# Side-chain swaps in a minibinder against an MmcQ/YjbR family protein

The starting design is an 84-residue minibinder that rests helices 1 and 3 against its target, an MmcQ/YjbR family DNA-binding protein from Negativicutes.

Target sequence, possibly one domain of the protein: MFRHASNRKWFALIMNVKRTVLHKDGTPDLLDVMNLKIRPQEAEQLHHIPGIYPAYHMNHRLWISVVLDNSLADEAILALIKASYLLTE

Starting binder: SEEEEAEADVETIISILSRLLGVPPRVFRKYPRRYRRYLRRLRRRGGGRRRRKRARIAMAIFILQALEEKKGEEEEEEEEEEEE

Predicted structure:
Amino acid sequence: MFRHASNRKWFALIMNVKRTVLHKDGTPDLLDVMNLKIRPQEAEQLHHIPGIYPAYHMNHRLWISVVLDNSLADEAILALIKASYLLTE
Amino acid sequence: SEEEEAEADVETIISILSRLLGVPPRVFRKYPRRYRRYLRRLRRRGGGRRRRKRARIAMAIFILQALEEKKGEEEEEEEEEEEE
């Protein structure tokens, strides 16, 4: 869990979960996944991107789960991290 | 060549962060040596190349946090030059 030092709000959480947690027809293999905060108006648009899902165990309007594999480029993931960081400061 | 891979990963991450934040790459060259050690630990625990992506992303977040904190605490930079 990654938190701001100043206000202790977290902006990123990395965990290892079964693929089936993200969708029912997935295989039971383990994935590294990161939950990030988003703007609510961007949620539906983001869910259409391969490798991005409604957040595991969190409000789907405010959070996403990003799979940390080769589906998304580093730059795309880091842009989402920056956005979450700014939303939580 | 773990050191070469770690250096390549750090260079890639700095390049991306420089573009995203709109600052020159030299701003990020002050990152602590501990990030290289941390990256090596993550790789040993992470099951090889499969978890390299996770390690790179975690490294980037640590760099972002450290640099954002340092911009807010400029005075600390000059008083703690020594490695004790």

Binder helix 1 lies along the target helix that carries Asp74, Glu75, Leu78 and Lys82. Binder helix 3 covers more ground. At one end, its arginines and Lys53 face the target's Asp32 and Asp74. In the middle, Ile57 and Ile61 meet a hydrophobic patch that includes the target's Phe2, Phe11, Met34 and Ile81, and the far end reaches the target's Tyr85.

All structures here are models, and every verdict on whether binding rises, falls or holds comes from computation, not experiment. Each mutant is built from and compared with the reference, meaning the best design so far. Swaps always refer to binder residues.

## Lys53→Tyr

Lys53, on helix 3, forms a salt bridge with the target's Asp74, hydrogen-bonds to the backbone of target residues Asp69 and Leu72, and lies against Leu68. Tyrosine here is predicted to destabilize the complex severely, so the reference stays.

The mutant has no reliable binding pose to inspect. A lysine's flexible chain and charged tip can satisfy a carboxylate and backbone oxygens at once, which a rigid, neutral ring probably cannot.

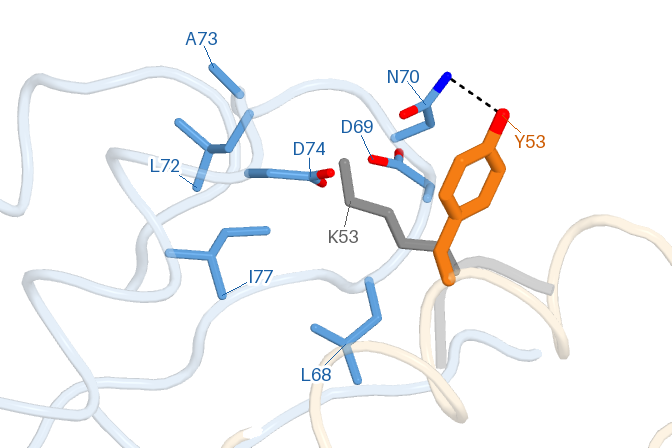
Lys53→Tyr near the target's Leu68, Asp69, Leu72 and Asp74, with the old side chain in gray, the new one in orange and target residues in blue. Throughout, dashed lines are the polar contacts of just the one model drawn; the description keeps to bonds found in a majority of the models.

## Arg51→Glu + Lys53→Ala

This mutant trims Lys53 to a methyl group and reverses the charge of Arg51, a salt-bridge partner of the target's Asp32. It is far inferior by the score and is dropped.

Glu51 finds no lasting partner, and Ala53 only grazes the target's Leu68 and Asn70. The binder's Arg50 gains a contact with target Asp69. Losing positive charge opposite an acidic surface is the likely problem, though the blame cannot be divided between the swaps.

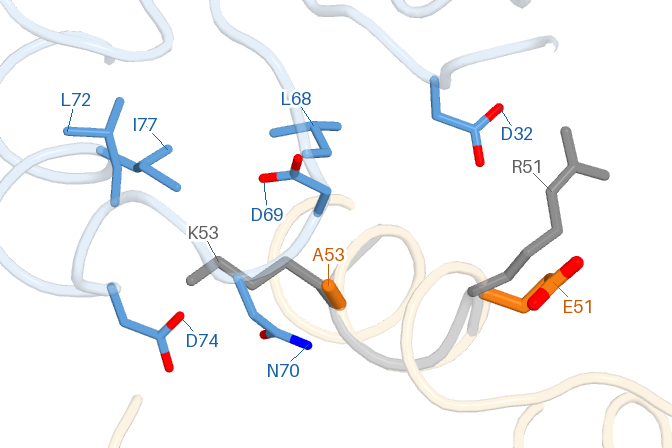
Arg51→Glu + Lys53→Ala, with the target's Asp32, Leu68, Asn70 and Asp74.

## Ile61→Phe

Ile61 sits midway along helix 3, against the target's Phe2, Phe11 and Ile81. Changing it to phenylalanine is expected to hurt badly, and the isoleucine remains.

No trustworthy pose emerges. An aromatic ring suits these neighbours chemically, so the trouble is probably a lack of room.

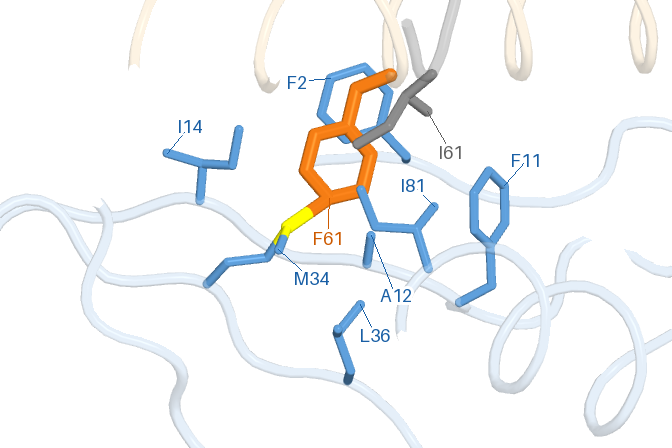
Ile61→Phe among the target's Phe2, Phe11, Met34 and Ile81.

## Arg54→Ser + Ala60→Gly

On helix 3, Arg54 pairs with the target's Asp32 and runs alongside Ile14 and Leu68, while Ala60 touches the target's Leu78. Shrinking both leaves predicted stability about the same, and the reference is unchanged.

Ser54 hydrogen-bonds to Asp32 and still reaches Leu68, whereas Gly60 hardly meets Leu78. The new hydrogen bond may stand in for the salt bridge, especially with Arg51 still available to supply charge nearby.

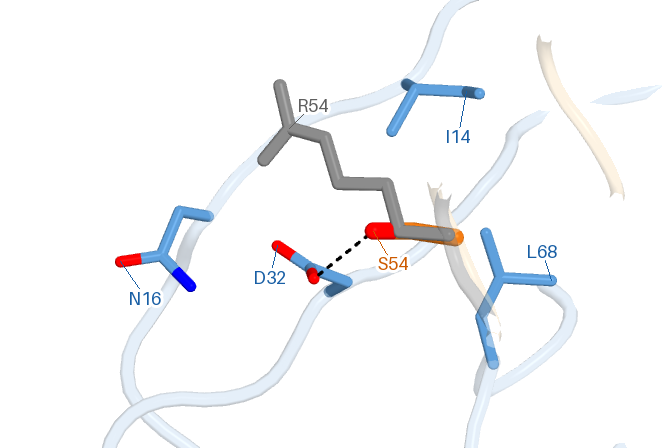
Arg54→Ser beside the target's Ile14, Asp32 and Leu68.

## Glu69→Leu

The binder's Glu69 lies in the loop after helix 3, where it just brushes the target's Ala5. Leucine is roughly equivalent by the score and is not adopted.

It does settle against Ala5, but a small contact at the rim probably buries too little surface to matter.

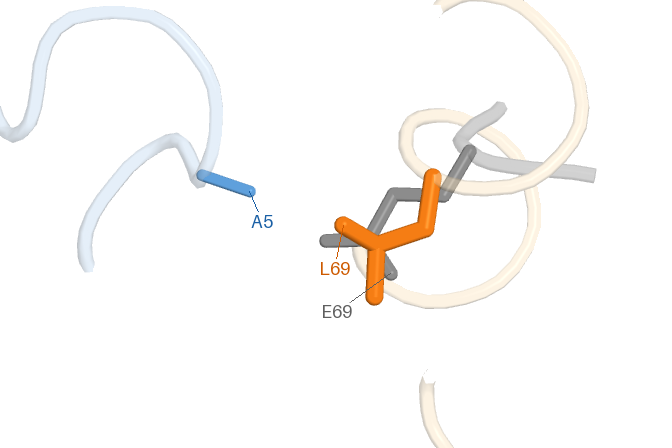
Glu69→Leu next to the target's Ala5.

## Ile16→Val + Ile57→Glu

Ile16, on helix 1, leans on the target's Asp74, Glu75 and Leu78. Ile57, on helix 3, nestles against the target's Met34, Ile77 and Leu78. Together the swaps are predicted to destabilize the complex greatly, and neither is kept.

The modelled pose is too uncertain to read. Glu57 is the natural suspect, since burying a carboxylate among hydrophobic groups is costly, but Val16 may contribute.

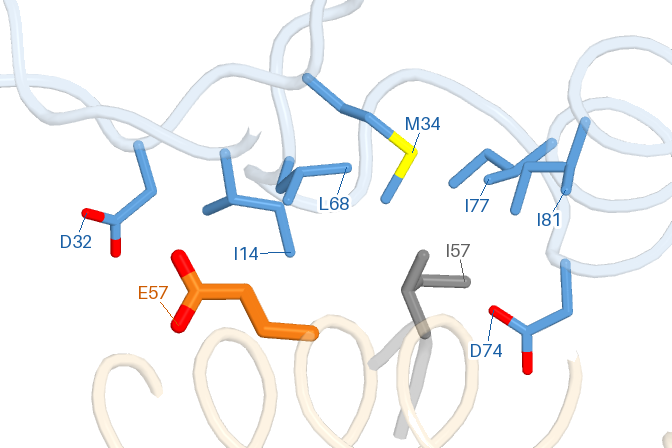
Ile57→Glu facing the target's Met34, Leu68, Ile77 and Ile81.

## Lys53→His + Arg56→Thr

Lys53 and Arg56, a turn apart on helix 3, both form salt bridges with the target's Asp74. Replacing them is expected to hurt a great deal, so the reference stands.

The prediction settles on no convincing arrangement. Threonine is uncharged, histidine is mostly so, and both are shorter than the residues they replace. Asp74 is plausibly left without a partner.

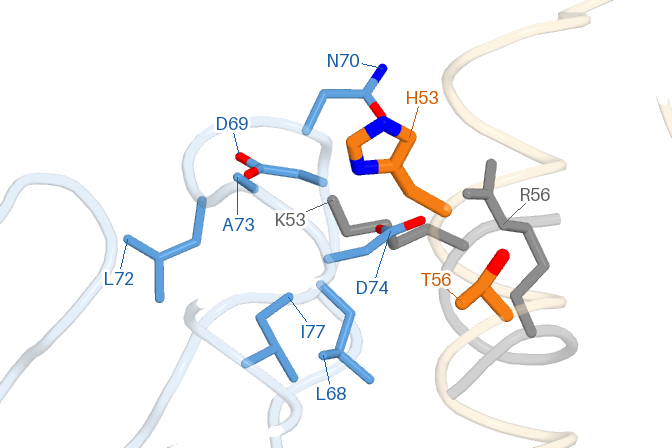
Lys53→His + Arg56→Thr around the target's Asp69, Leu72 and Asp74.

## Ile57→Val

This swap removes one carbon from the side chain that meets the target's Met34, Ile77 and Leu78. The mutant ties with the reference by the score, and Ile57 stays.

Val57 keeps Met34 and Ile77 but gives up Leu78. The binder's Lys53 now touches Ile77, while losing its hydrogen bond to the target's Asp69 backbone and its close packing with Asp74. The site appears to tolerate a smaller side chain that is still hydrophobic.

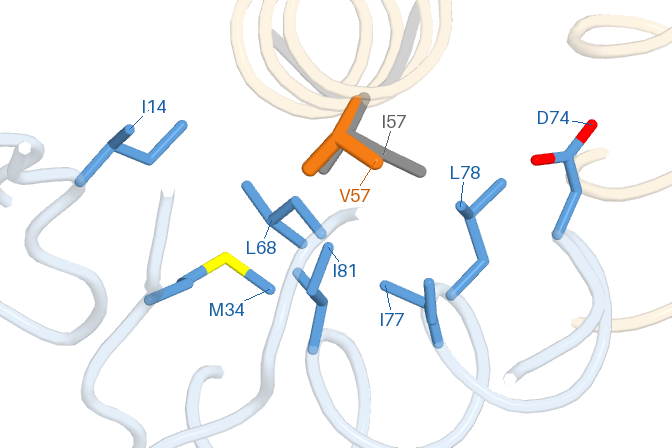
Ile57→Val with the target's Met34, Ile77 and Leu78.

## Ile16→Arg + Leu64→Ile

Ile16 borders both the target's acidic Asp74 and Glu75 and its hydrophobic Leu78, while Leu64, on helix 3, rests on the target's Tyr85. The double mutant is inferior by the score and is set aside.

Arg16 gains a salt bridge to Asp74, and Ile64 still meets Tyr85. Binder residues Leu20 and Arg50 also pick up contacts. However, Arg51 loses its bridge to the target's Asp32, Lys53 sits less snugly on Asp74, and Ile57 leaves Leu78. These losses along helix 3 may outweigh the gains.

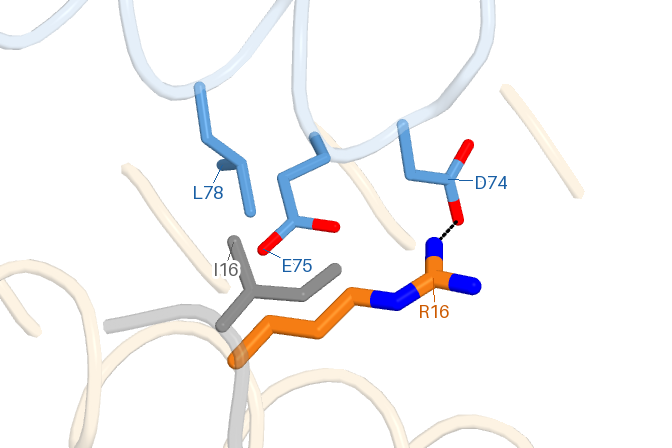
Ile16→Arg beside the target's Asp74, Glu75 and Leu78.

## Leu21→Asp + Arg54→Tyr

Leu21, on helix 1, touches the target's Lys82, and Arg54 bridges to the target's Asp32. This combination is predicted to be strongly destabilizing and goes no further.

There is no dependable pose to explain why. Position 54 gave up its charge in the serine mutant at little apparent cost, so the bulk of tyrosine, or a charge in place of Leu21, seems the likelier cause.

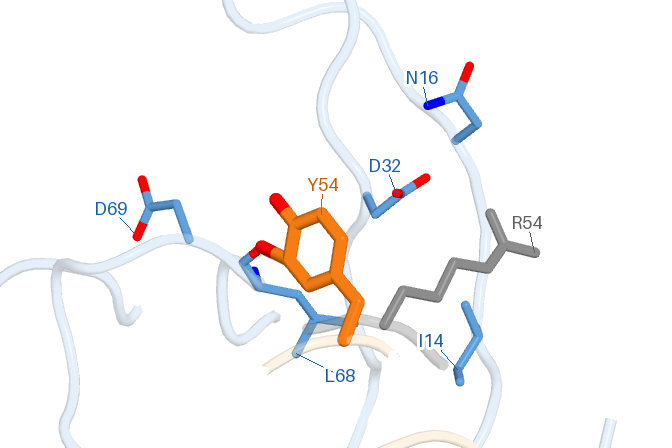
Arg54→Tyr near the target's Ile14, Asn16, Asp32 and Leu68.

## Arg56→Ala + Ala58→Pro

Arg56 pairs with the target's Asp74, and Ala58 makes only glancing contact with the target's Phe2. The mutant is far inferior by the score and is discarded.

The binder cannot be placed with any certainty. Proline lacks the amide hydrogen that a helix needs and may distort helix 3, so this result cannot show how much Arg56 matters alone.

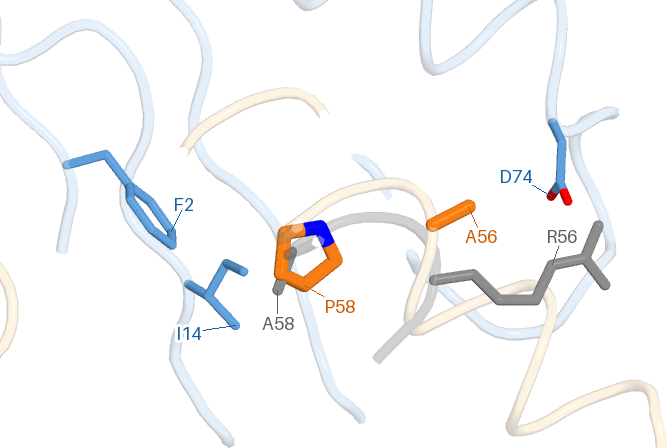
Arg56→Ala + Ala58→Pro, with the target's Phe2, Ile14 and Asp74.

## Ile16→Glu + Arg19→Ser

Both positions are on helix 1, where Ile16 contacts the target's Asp74, Glu75 and Leu78, and Arg19 forms a salt bridge with Glu75. The pair is expected to hurt substantially, leaving the reference as it was.

Glu16 brings a negative charge close to Asp74, and Ser19 holds on to nothing. Helix 3 also loses contacts, including the bridge from Arg51 to target Asp32. Repulsion combined with lost attraction is a reasonable explanation.

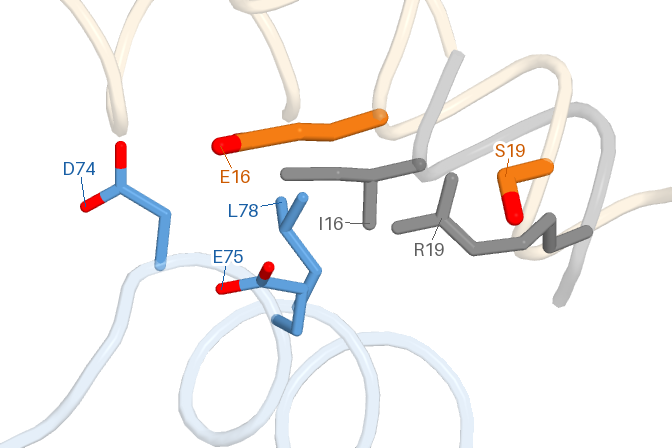
Ile16→Glu + Arg19→Ser opposite the target's Asp74, Glu75 and Leu78.

## Ile61→Ala

Here the isoleucine that meets the target's Phe2, Phe11 and Ile81 is cut back to a methyl group. The swap is predicted to stabilize the complex, and this mutant becomes the reference.

Ala61 touches only Phe2. Elsewhere, the binder's Ile13 and Leu17 now reach the target's Leu78, and the binder's Glu68 hydrogen-bonds to the backbone of target Ala5. Ile57 parts from Leu78, and the binder's Phe62 from Phe2. Isoleucine may have been acting as a wedge, with its removal letting the binder settle more comfortably.

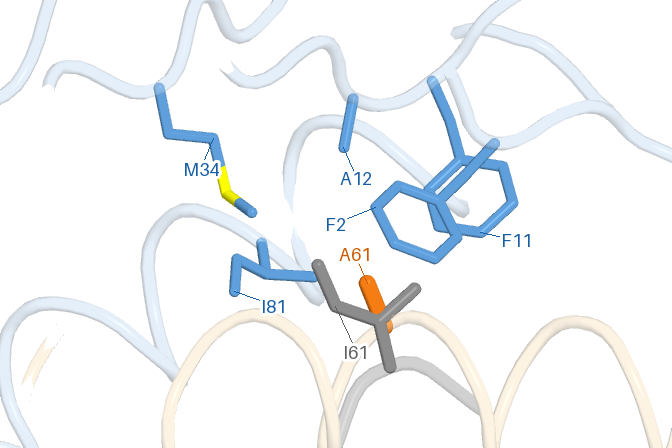
Ile61→Ala with the target's Phe2, Phe11, Met34 and Ile81.

## Leu20→Ser

Leu20, on helix 1, covers the target's Leu78 and Ala79 and makes a backbone hydrogen bond to Lys82. Serine is expected to hurt relative to the Ala61 reference, so leucine is retained.

The hydrogen bond survives, but the side-chain packing disappears, and Ile13 and Leu17 also lose touch with Leu78. Leu20 seems to anchor a hydrophobic cluster that a small polar residue cannot sustain.

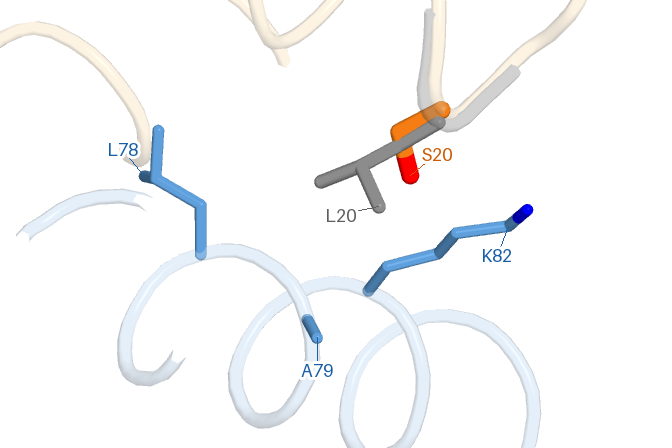
Leu20→Ser next to the target's Leu78, Ala79 and Lys82.

## Ala61→Tyr

In the reference, Ala61 contacts just the target's Phe2. Tyrosine is predicted to destabilize the complex markedly, and alanine stays.

As with phenylalanine, no credible pose is found. A tight space would account for the whole series, in which alanine beats isoleucine and both aromatics fare very poorly.

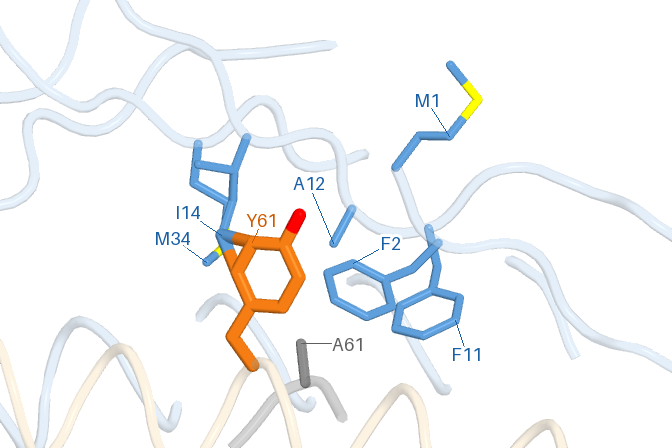
Ala61→Tyr among the target's Phe2, Phe11, Ile14 and Met34.

## Gln65→Ala

Near the end of helix 3, Gln65 lies against the target's Phe2 and Phe11 and hydrogen-bonds to the backbone of Arg3. The alanine mutant is inferior by the score and is not carried forward.

Only the Phe11 contact remains. Glutamine's length and amide tip probably help fasten the binder to the target's N-terminal loop.

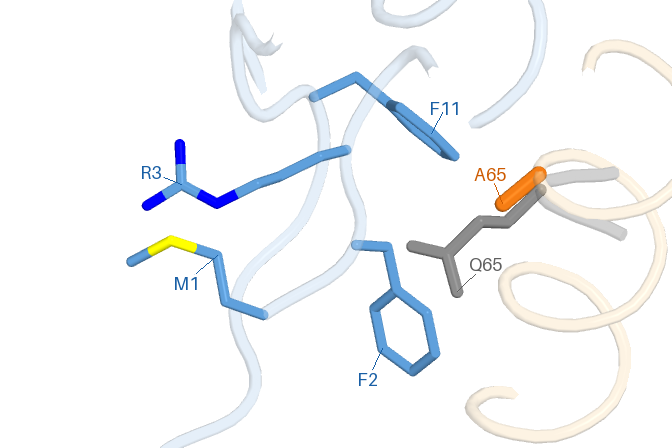
Gln65→Ala near the target's Phe2, Arg3 and Phe11.

## Ala66→Ser + Glu77→Gly

Neither Ala66, on binder helix 3, nor Glu77, on binder helix 4, has a persistent contact with the target. The mutant is superior by the score, so both swaps join Ala61 in the reference.

The new residues make no steady target contacts either, and Ile16 loses its contact with the target's Asp74. The contacts do not explain the gain, and neither swap can be credited alone.

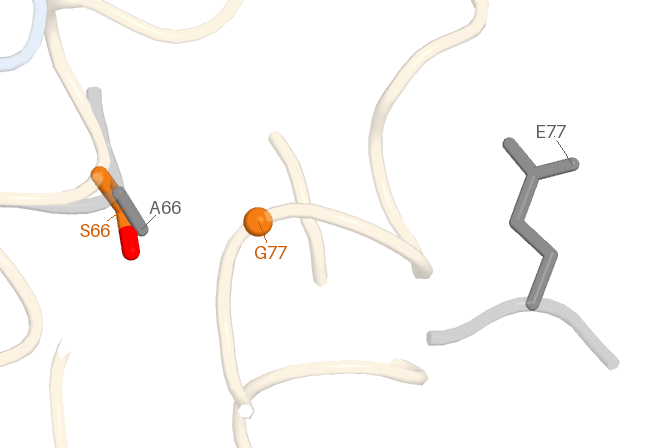
Ala66→Ser + Glu77→Gly, with no target residue close enough to be drawn.

## The resulting design

The best design overall carries Ile61→Ala + Ala66→Ser + Glu77→Gly. It is far superior to the start by the score, and its interface is predicted with confidence.

Final binder: SEEEEAEADVETIISILSRLLGVPPRVFRKYPRRYRRYLRRLRRRGGGRRRRKRARIAMAAFILQSLEEKKGEEEEGEEEEEEE

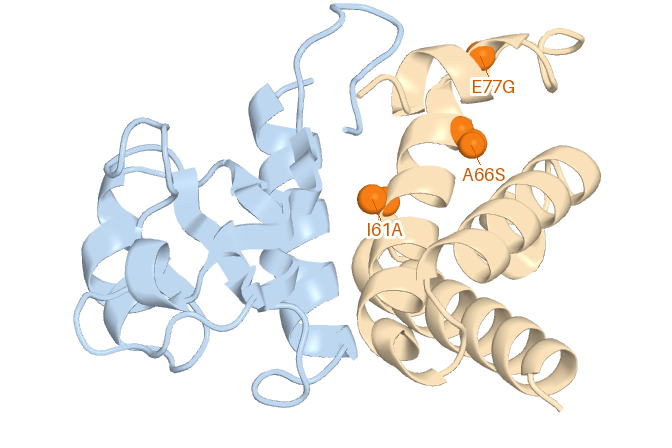
The whole final complex, with the target in pale blue, the binder in pale orange and the side chains that differ from the start as orange spheres.

## What this target wants

The predictions favor positive charge facing the target's acidic residues. The clearest case is binder Lys53, which engages Asp74 and the neighbouring loop backbone. Arg19, Arg51 and Arg56 also look worth keeping, although they were only changed alongside other residues. Position 54 appears to accept a small hydrogen-bonding side chain.

They also favor hydrophobic side chains of the right size. Leu20 belongs over the target's Leu78, supported by Ile13, Ile16 and Leu17. Position 57 takes isoleucine or valine against the target's Met34 and Ile77, while position 61 does best with alanine. Gln65 supplies a useful hydrogen bond to the target's N-terminal loop.

The models argue against aromatics at 53 or 61 and against trimming Leu20 or Gln65. On the weaker evidence of paired swaps, they also discourage acidic residues at 16, 21, 51 or 57, tyrosine at 54, and proline within helix 3.